Client: The target is a TetR family transcriptional regulator from Moritella: MPRPKQNEHTREALIEVGIKHISQHGYHGTGIKQILDELKVPKGSFYNYFNSKEAFVAELIEADMHAQAKQMQPLLDNANLNPIEKLRALFEKQRQKYSEQQGKQGCLVASVANDIGNSSELCQQAMQRSVKALNTLLSGLISDAQAQQLIRTDLPAKQLATLMWTAWEGSLIEMKIAGNTDNLTQITDFIFDDILKAS

The starting binder is this nanobody: QVQLQESGGGLVQPGGSLRLSCAASGGNFVLAALSWVRQAPGEGREWVSSIDLVYDRIFYADSVKGRFTIARDNVKNTLYLLMDSLKSDDTAVYYCAKGLEVEKIEDFDHWGQGTQVTVSS

Here is the predicted structure of the unmutated complex.
């Protein structure tokens, strides 16, 4: 180690396709063969890139979080937006992503958690770190909004962030059941217009 | 506006130690990578170390592994570089930088003003 850099393009493609398949079909519903066939990569070559399916999926979770962070960062640094405007924009960006995917792909972390929960230490640690980072981000923005008296101040920011995240994740489950993204706007409107509203 | 302000530079003898600080403000650092980059006289910028703030993973250039330690204080929003076993070729201006990636200097979008480290007898 390190791994040869000449195959980094193929490795990145495996990660991208892997995120799609697992977000749609879950850990158990996704075979390595399916991913290799889509990319026309030789079937024996997967283990040249990854030590196991478990290690591959742990890397998918990390790569997905880094991709989300990269998309969020310009918005988070926009000085023209107040904290609630940032939060609304973050959820709208997520809604647009799921709408572009026609509601067929759910949250990667939720898909892995449902299938293998605590039976993989590598995947569990990756999921825990990703969820912690997102909850920390949401809690910080809510706390900033409370300091500016833009939203309710009678509940701790951390509790509101947890509620927002779990409500959003529940709406993604409902999206997959319904086969469309219509409810995602409904849940974000409820969060911002009712749950966070100053009392 | 993102602001990064380095401090802690100075003159030190070979084999000595120094601790650099970078105070970060004016932006959101929860999902960012923070890095140290150095520039020796007459040379280009050289990546030194990064911390990936999402996963708290730490990366070092081979030239500093085992001698330098990067750390951060989330409460103070401050990045540190503890430099031990300093050599004359560690002499450089040290910059703190914020970016979307680790190691890739061309992708860093906010930079501090730098602090001078001089290692000489």
């Amino acid at each position: 180690m390190p791994r040869p850099k000449q195959n980094e393009h193929t490795r990145e493609a495996l990660i991208e396709v892997g995120i799609k398949h697992i977000s749609q079909h879950g850990y158990h519903g996704t075979g390595i063969k399916q991913i290799l066939d889509e990319l026309k990569v030789p079937k024996g070559s997967f283990y040249n890139y990854f030590n196991s399916k478990e290690a591959f999926v742990a890397e998918l979770i990390e790569a997905d979080m880094h991709a989300q962070a990269k998309q969020m960062q310009p918005l988070l640094d926009n000085a023209n937006l107040n904290p609630i405007e940032k939060l609304r924009a973050l959820f709208e960006k997520q809604r647009q992503k799921y709408s572009e995917q026609q509601g067929k792909q759910g949250c990667l972390v939720a898909s892995v958690a449902n299938d293998i929960g605590n039976s993989s230490e590598l995947c569990q640690q990756a999921m825990q770190r990703s969820v912690k980072a997102l909850n920390t981000l949401l809690s910080g923005l809510i706390s900033d909004a409370q300091a500016q008296q833009l939203i309710r101040t009678d509940l701790p920011a951390k509790q509101l962030a947890t509620l927002m995240w779990t409500a959003w994740e529940g709406s993604l489950i409902e999206m997959k059941i319904a086969g469309n993204t219509d409810n995602l706007t409904q849940i974000t409107d409820f969060i911002f217009d009712d749950i966070l509203k100053a009392s | 506006q993102v602001q990064l302000q380095e401090s802690g530079g100075g003159l030190v003898q070979p084999g000595g130690s120094l601790r650099l600080s970078c105070a970060a403000s004016g932006g959101n650092f929860v999902l960012a990578a923070l890095s140290w980059v150095r520039q020796a006289p007459g040379e280009g910028r050289e990546w030194v170390s990064s911390i990936d703030l999402v996963y708290d993973r730490i990366f070092y250039a081979d030239s500093v592994k085992g001698r330098f330690t990067i750390a951060r204080d989330n409460v103070k929003n401050t990045l540190y570089l503890l430099m031990d076993s300093l050599k004359s070729d560690d002499t450089a201006v040290y910059y703190c930088a914020k970016g979307l990636e680790v190691e890739k200097i061309e992708d860093f979008d906010h930079w501090g003003q730098g602090t001078q480290v001089t290692v000489s007898s």

Where do they meet?

Consultant: On a mostly helical face of the target. All structures and outcomes here are computed predictions, not laboratory measurements. Numbering runs sequentially along each chain, with no antibody scheme.

In the binder's CDR1 loop, V30 and L31 cover a largely hydrophobic patch formed by target M65, A69, A133, T136 and L137. In CDR2, Y55 lies against target E62, H66 and R129, while R57 pairs with E62. In CDR3, L100 rests on target K70 and Q73, and K98 pairs with D77. Each step changes the parent sequence, meaning the best design so far.

Client: What does V30Q+R57T do?

Consultant: Predicted affinity decreases. In the parent, V30 sits against target T136 and L137, and R57 forms a salt bridge with target E62. The variant has no reliable pose, so its contacts are unknown. Added polarity on the patch or the lost positive charge could be responsible.

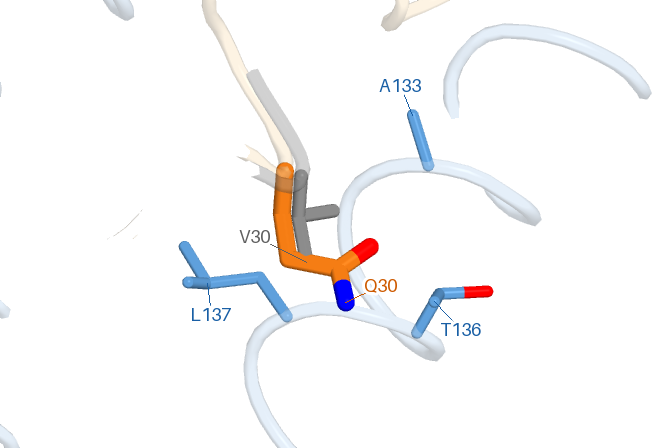
V30Q beside target A133, T136 and L137, with the old side chain gray, the new one orange and target residues blue. In every panel, a dashed line is a polar contact in that particular model; the discussion ignores those that don't recur across predictions.

Client: What about D52S+D56G?

Consultant: Predicted binding is essentially unchanged, and the parent sequence stays. Serine loses D52's hydrogen bond to target H66, while G56 grazes target R129, where D56 has no steady contact. Binder L53 gains packing on target A133, but Y55 loses its contacts with R129 and N28 its backbone bond to D77. The bond to H66 appears dispensable.

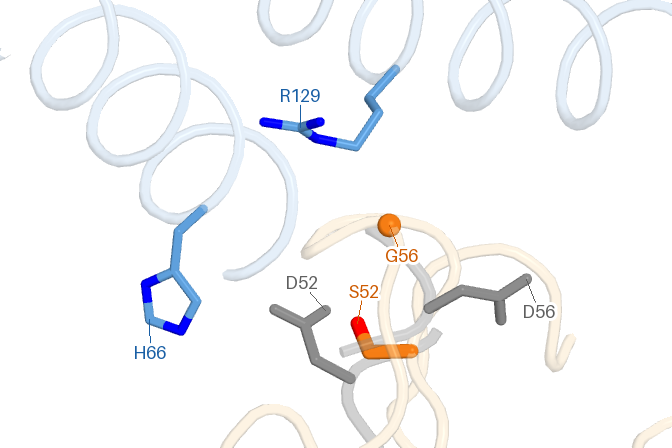
D52S+D56G with target H66 and R129.

Client: And D52G+D56L, at the same positions?

Consultant: This pair ranks worse and cannot be placed with confidence. Since the previous step tolerates losing D52's bond to target H66, that loss is an unlikely explanation by itself. Flexible glycine at 52 or bulky leucine at 56 may unsettle CDR2.

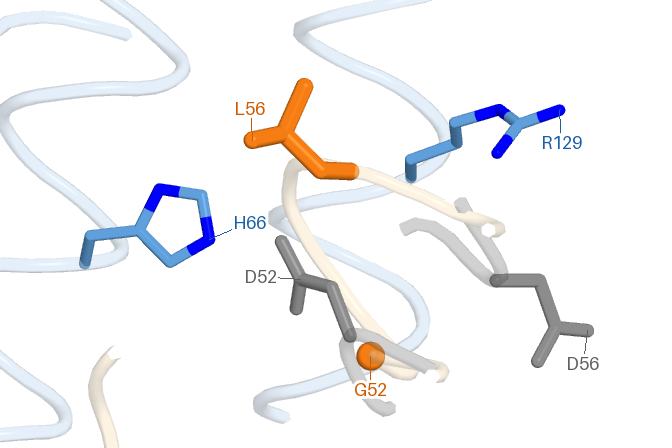
D52G+D56L laid onto the parent's pose, near target H66 and R129.

Client: How does V30S+D52Y fare?

Consultant: Predicted affinity is lower, with no dependable pose. Serine offers less nonpolar surface than valine to target T136 and L137, and tyrosine may crowd the spot where D52 meets target H66. Either swap could matter.

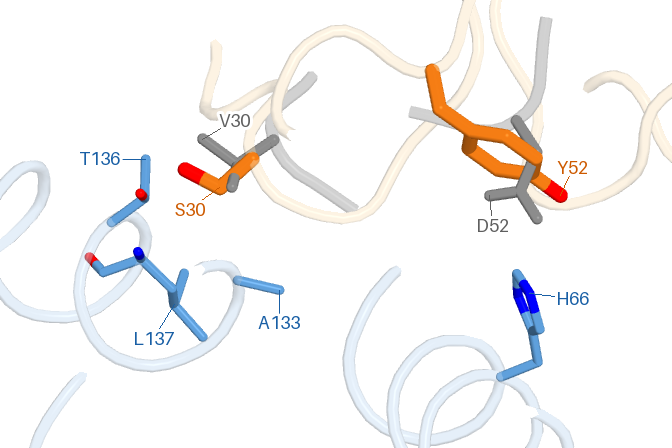
V30S+D52Y with target H66, A133, T136 and L137.

Client: What happens with N28L+K98R?

Consultant: Predicted binding is reduced. The parent's N28 touches target L76 and makes backbone hydrogen bonds to Q73 and D77, while K98 bridges to that same D77. The variant's placement is uncertain. Arginine keeps the charge, so side-chain shape or lost polarity at 28 may be the issue.

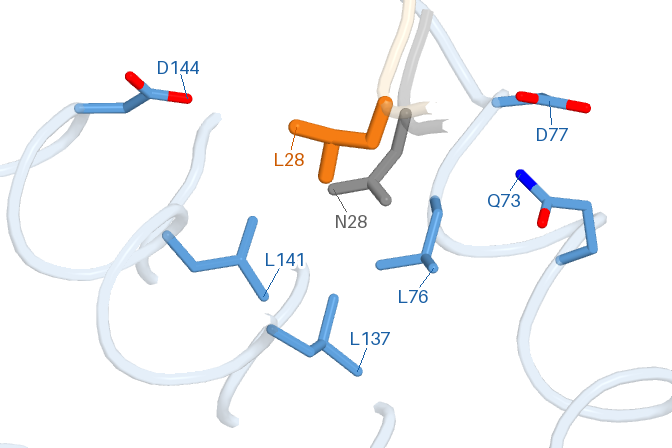
N28L among target Q73, L76, D77 and L137.

Client: And N28R+D52P?

Consultant: It is predicted to be severely damaging, and no convincing pose emerges. Arginine is much longer than the asparagine beside target L76. Proline cannot reproduce D52's bond to target H66 and restricts the backbone, so it might distort CDR2.

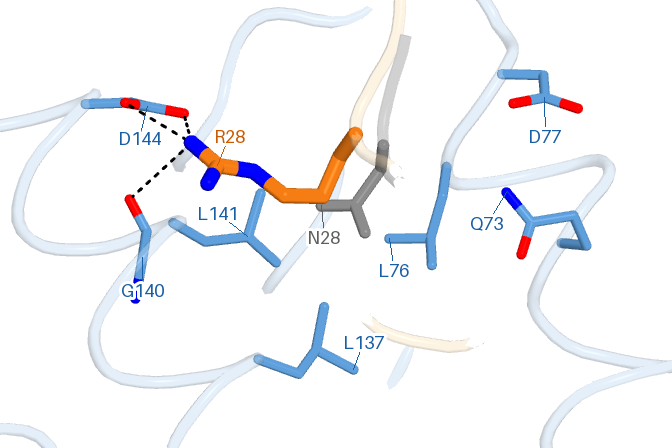
N28R with target Q73, L76, D77 and D144.

Client: What comes of L31T+Y55R?

Consultant: Predicted affinity decreases sharply, leaving no trustworthy contacts to inspect. Threonine is smaller and more polar than the leucine covering target M65, A69, A133 and L137. Arginine removes Y55's ring and its hydrogen bond to target S130, and would bring positive charge near R129. Both are plausible costs.

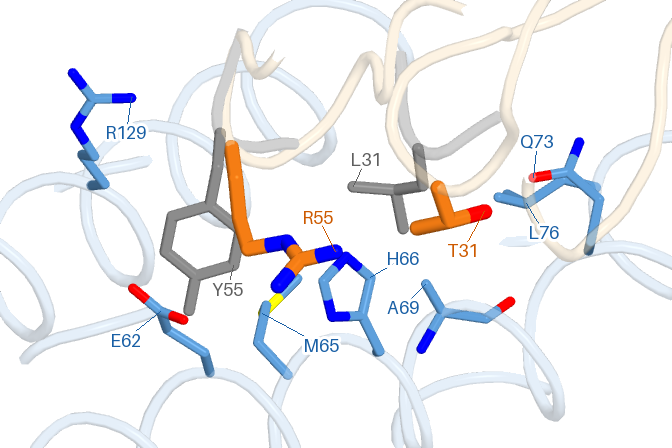
L31T+Y55R laid onto the parent's pose, with target E62, M65, H66, A69 and R129.

Client: What does R57K do?

Consultant: Predicted affinity increases, and this becomes the parent sequence. Lysine keeps the salt bridge to target E62. Binder D56 now packs and pairs with target R129, and V30 reaches A133. Meanwhile, binder L31 leaves A133, and the backbone bonds from N28 to target D77 and from Y55 to R129 disappear. The shorter side chain may let CDR2 settle into better charge pairing.

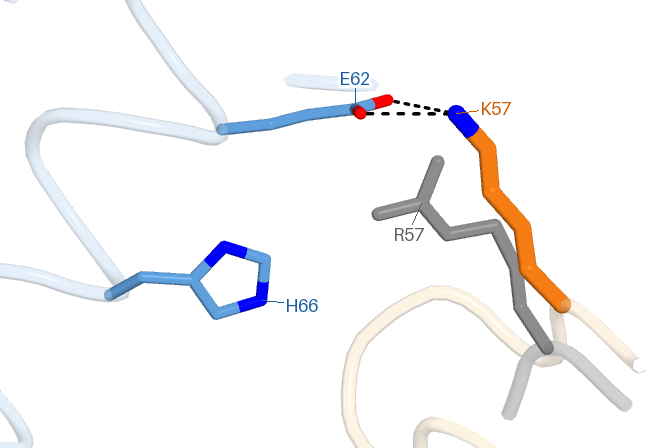
R57K beside target E62 and H66.

Client: How about Y55H+H110R?

Consultant: It ranks far worse, without a reliable pose. The parent's Y55 spreads across target E62, M65, H66, A126 and R129 and bonds to S130, whereas H110 only brushes target D77. Histidine's smaller ring may fail to span that surface, though the effect of H110R cannot be separated out.

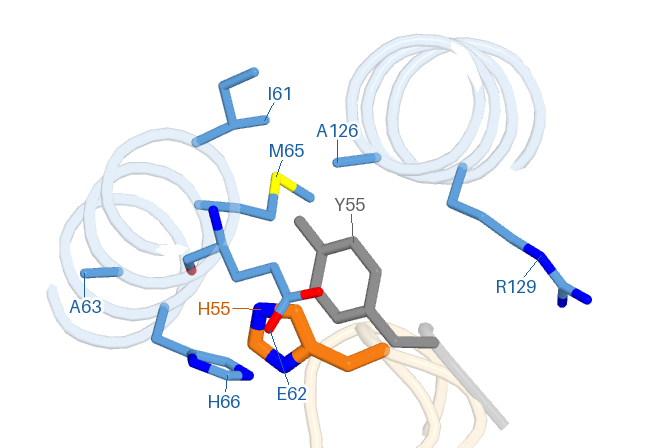
Y55H laid onto the parent's pose, among target E62, M65, H66, A126 and R129.

Client: And V54D+K57N?

Consultant: Predicted binding is greatly reduced, and the binder's position is unresolved. Aspartate puts a charge where V54 rests on target A133, and asparagine cannot keep K57's salt bridge to target E62. Each swap seems a poor chemical match for its partner.

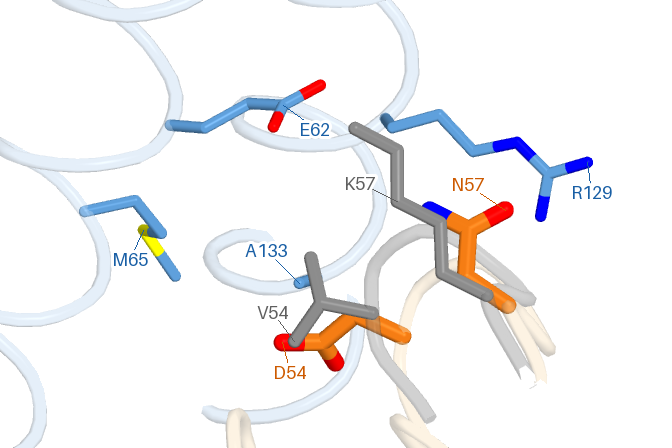
V54D+K57N laid onto the parent's pose, with target E62, M65, R129 and A133.

Client: What is the result of L31W+D109L?

Consultant: Predicted affinity is much lower, with no credible pose. In this parent, L31 nestles against target M65, A69 and M72, where tryptophan may be too large. Replacing D109 removes a like charge near target D77, which might be expected to help, but it could also disturb CDR3.

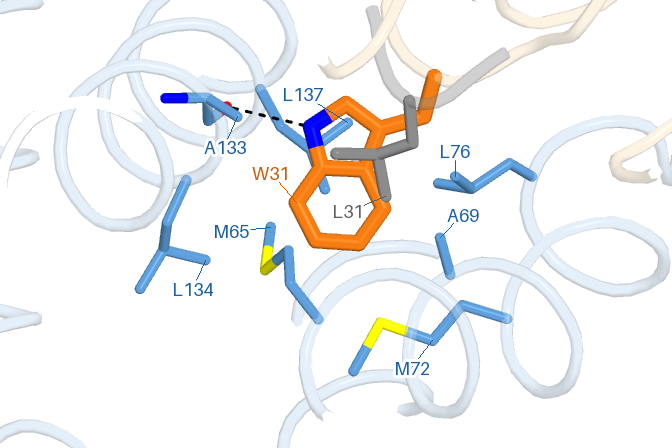
L31W among target M65, A69, M72, A133 and L137.

Client: What about L31Y+E101D?

Consultant: This step is predicted to be highly damaging, and the new contacts are uncertain. Tyrosine could bury a hydroxyl in the nonpolar patch that L31 occupies. Binder E101 packs and forms a salt bridge with target K70, which the shorter aspartate may struggle to reach.

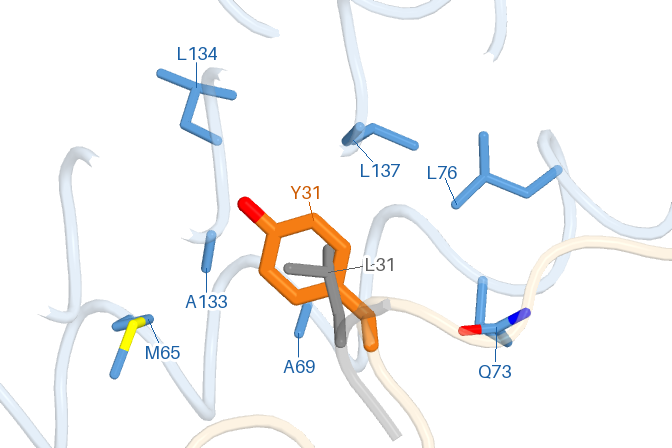
L31Y among target M65, A69, L76, A133 and L137.

Client: And L31F+D107E?

Consultant: Predicted binding is improved, so both swaps enter the parent sequence. F31 keeps leucine's contacts with target M65, A69 and M72 and extends to L76, A133, L134 and L137. Binder position 107 has no steady contact before or after. Fuller hydrophobic packing probably outweighs the losses, as binder V30 leaves target T136, and D52 and Y55 lose their hold on H66.

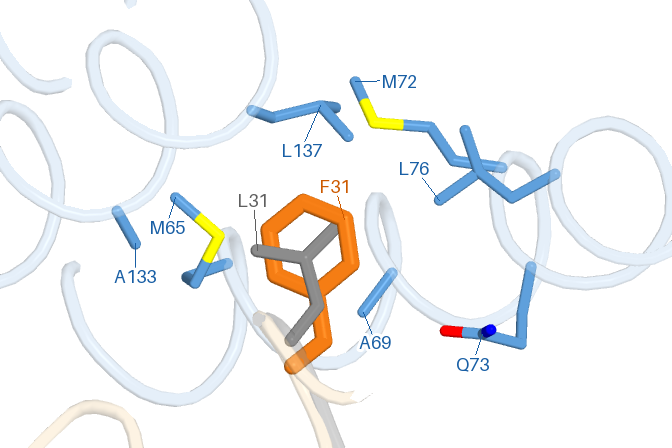
L31F with target M65, A69, M72, L76, A133 and L137.

Client: What does F31L do by itself?

Consultant: Predicted affinity decreases, so the parent keeps F31. Leucine's reach shrinks to target M65, A69 and M72. Binder V30 regains target T136, and K98 and E107 form salt bridges to target D77 and K70, without making up the difference. This isolates phenylalanine as the favored residue in this background.

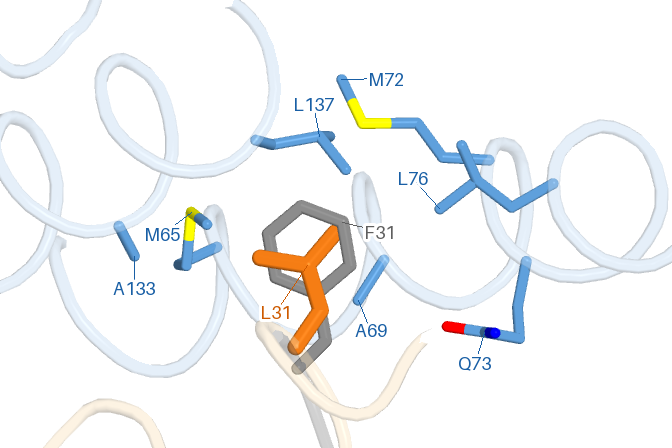
F31L with target M65, A69, M72, L76, A133 and L137.

Client: How does N28F+K98L fare?

Consultant: It ranks far worse and has no well-defined pose. Here the parent's N28 makes a backbone hydrogen bond to target Q73, which K98 only skims. Such light contacts do not explain so large a drop, though the hydrophobic replacements might alter the loops' shapes.

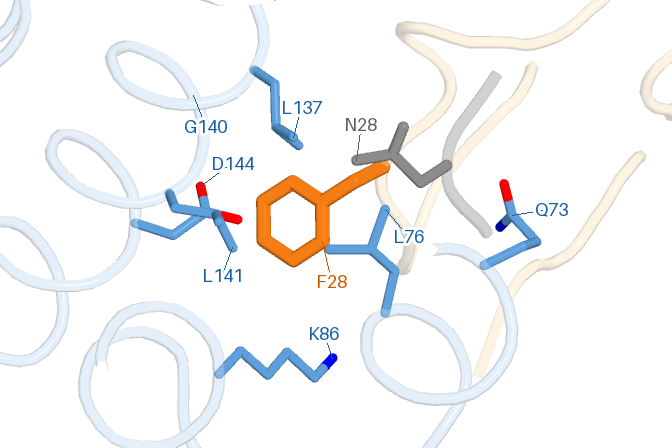
N28F near target Q73, L76, L137 and L141.

Client: What happens with V54Q+E107Y?

Consultant: Predicted affinity decreases steeply, and the complex cannot be modelled confidently. V54 lies against target R129 and A133, where a longer, polar glutamine may fit poorly. E107 has no steady partner in the parent, but an effect of tyrosine on CDR3 remains possible.

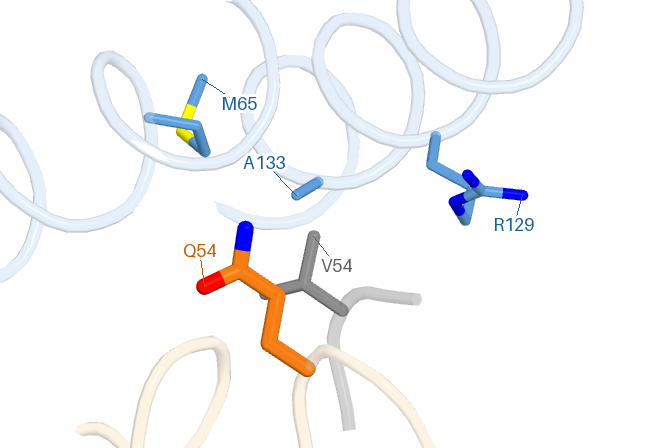
V54Q beside target M65, R129 and A133.

Client: And F31L+L100V?

Consultant: The pair is predicted to be advantageous and becomes the parent sequence. V100 keeps L100's contacts with target A69, K70 and Q73 and adds H66. L31 covers target M65, A69, A133 and L137, giving up M72, L76 and L134. Binder N28 and D52 regain their hydrogen bonds to target D77 and H66, and V30 returns to T136.

Because F31L alone ranks worse, the credit goes to L100V in this background. The smaller valine may let the binder sit closer to the helix.

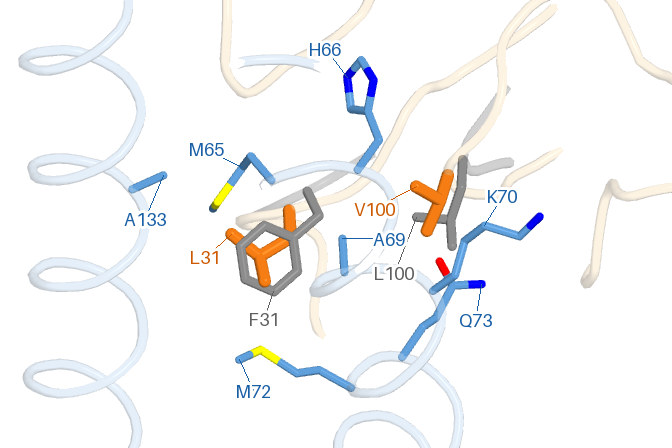
F31L+L100V with target M65, H66, A69, K70, Q73 and A133.

Client: Which design is best overall?

Consultant: The one carrying R57K+L100V+D107E relative to the start. It ranks far better than the starting design and has a confidently predicted interface. Its sequence is: QVQLQESGGGLVQPGGSLRLSCAASGGNFVLAALSWVRQAPGEGREWVSSIDLVYDKIFYADSVKGRFTIARDNVKNTLYLLMDSLKSDDTAVYYCAKGVEVEKIEEFDHWGQGTQVTVSS

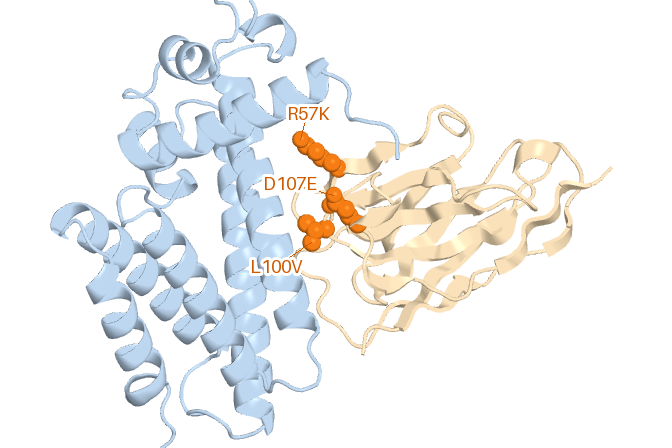
The whole final complex, with the target pale blue, the binder pale orange and side chains that differ from the start as orange spheres.

Client: So what does this target want from a binder?

Consultant: The predictions favor a hydrophobic center with paired charges around it. Binder V30, L31 and V54 cover the patch around target M65, A69, A133 and L137, and compact V100 fits against the helix from H66 to Q73. At binder position 31, phenylalanine outranks leucine alongside L100, but it is untested with V100. Y55 supplies a broad aromatic contact and a hydrogen bond to target S130.

At the edges, binder K57 and K98 pair with target E62 and D77, and lysine is preferred to arginine at 57. Binder D56 meets target R129, while E101 and E107 meet K70, although no step isolates a benefit from E107. Small polar residues appear to suit binder positions 28 and 52.

The predictions disfavor variants with polar replacements at 30, 31 or 54, tryptophan or tyrosine at 31, a substitute for N28 or Y55, or no positive charge at 57. Those cautions all come from paired swaps, so the blame on any single residue is an inference.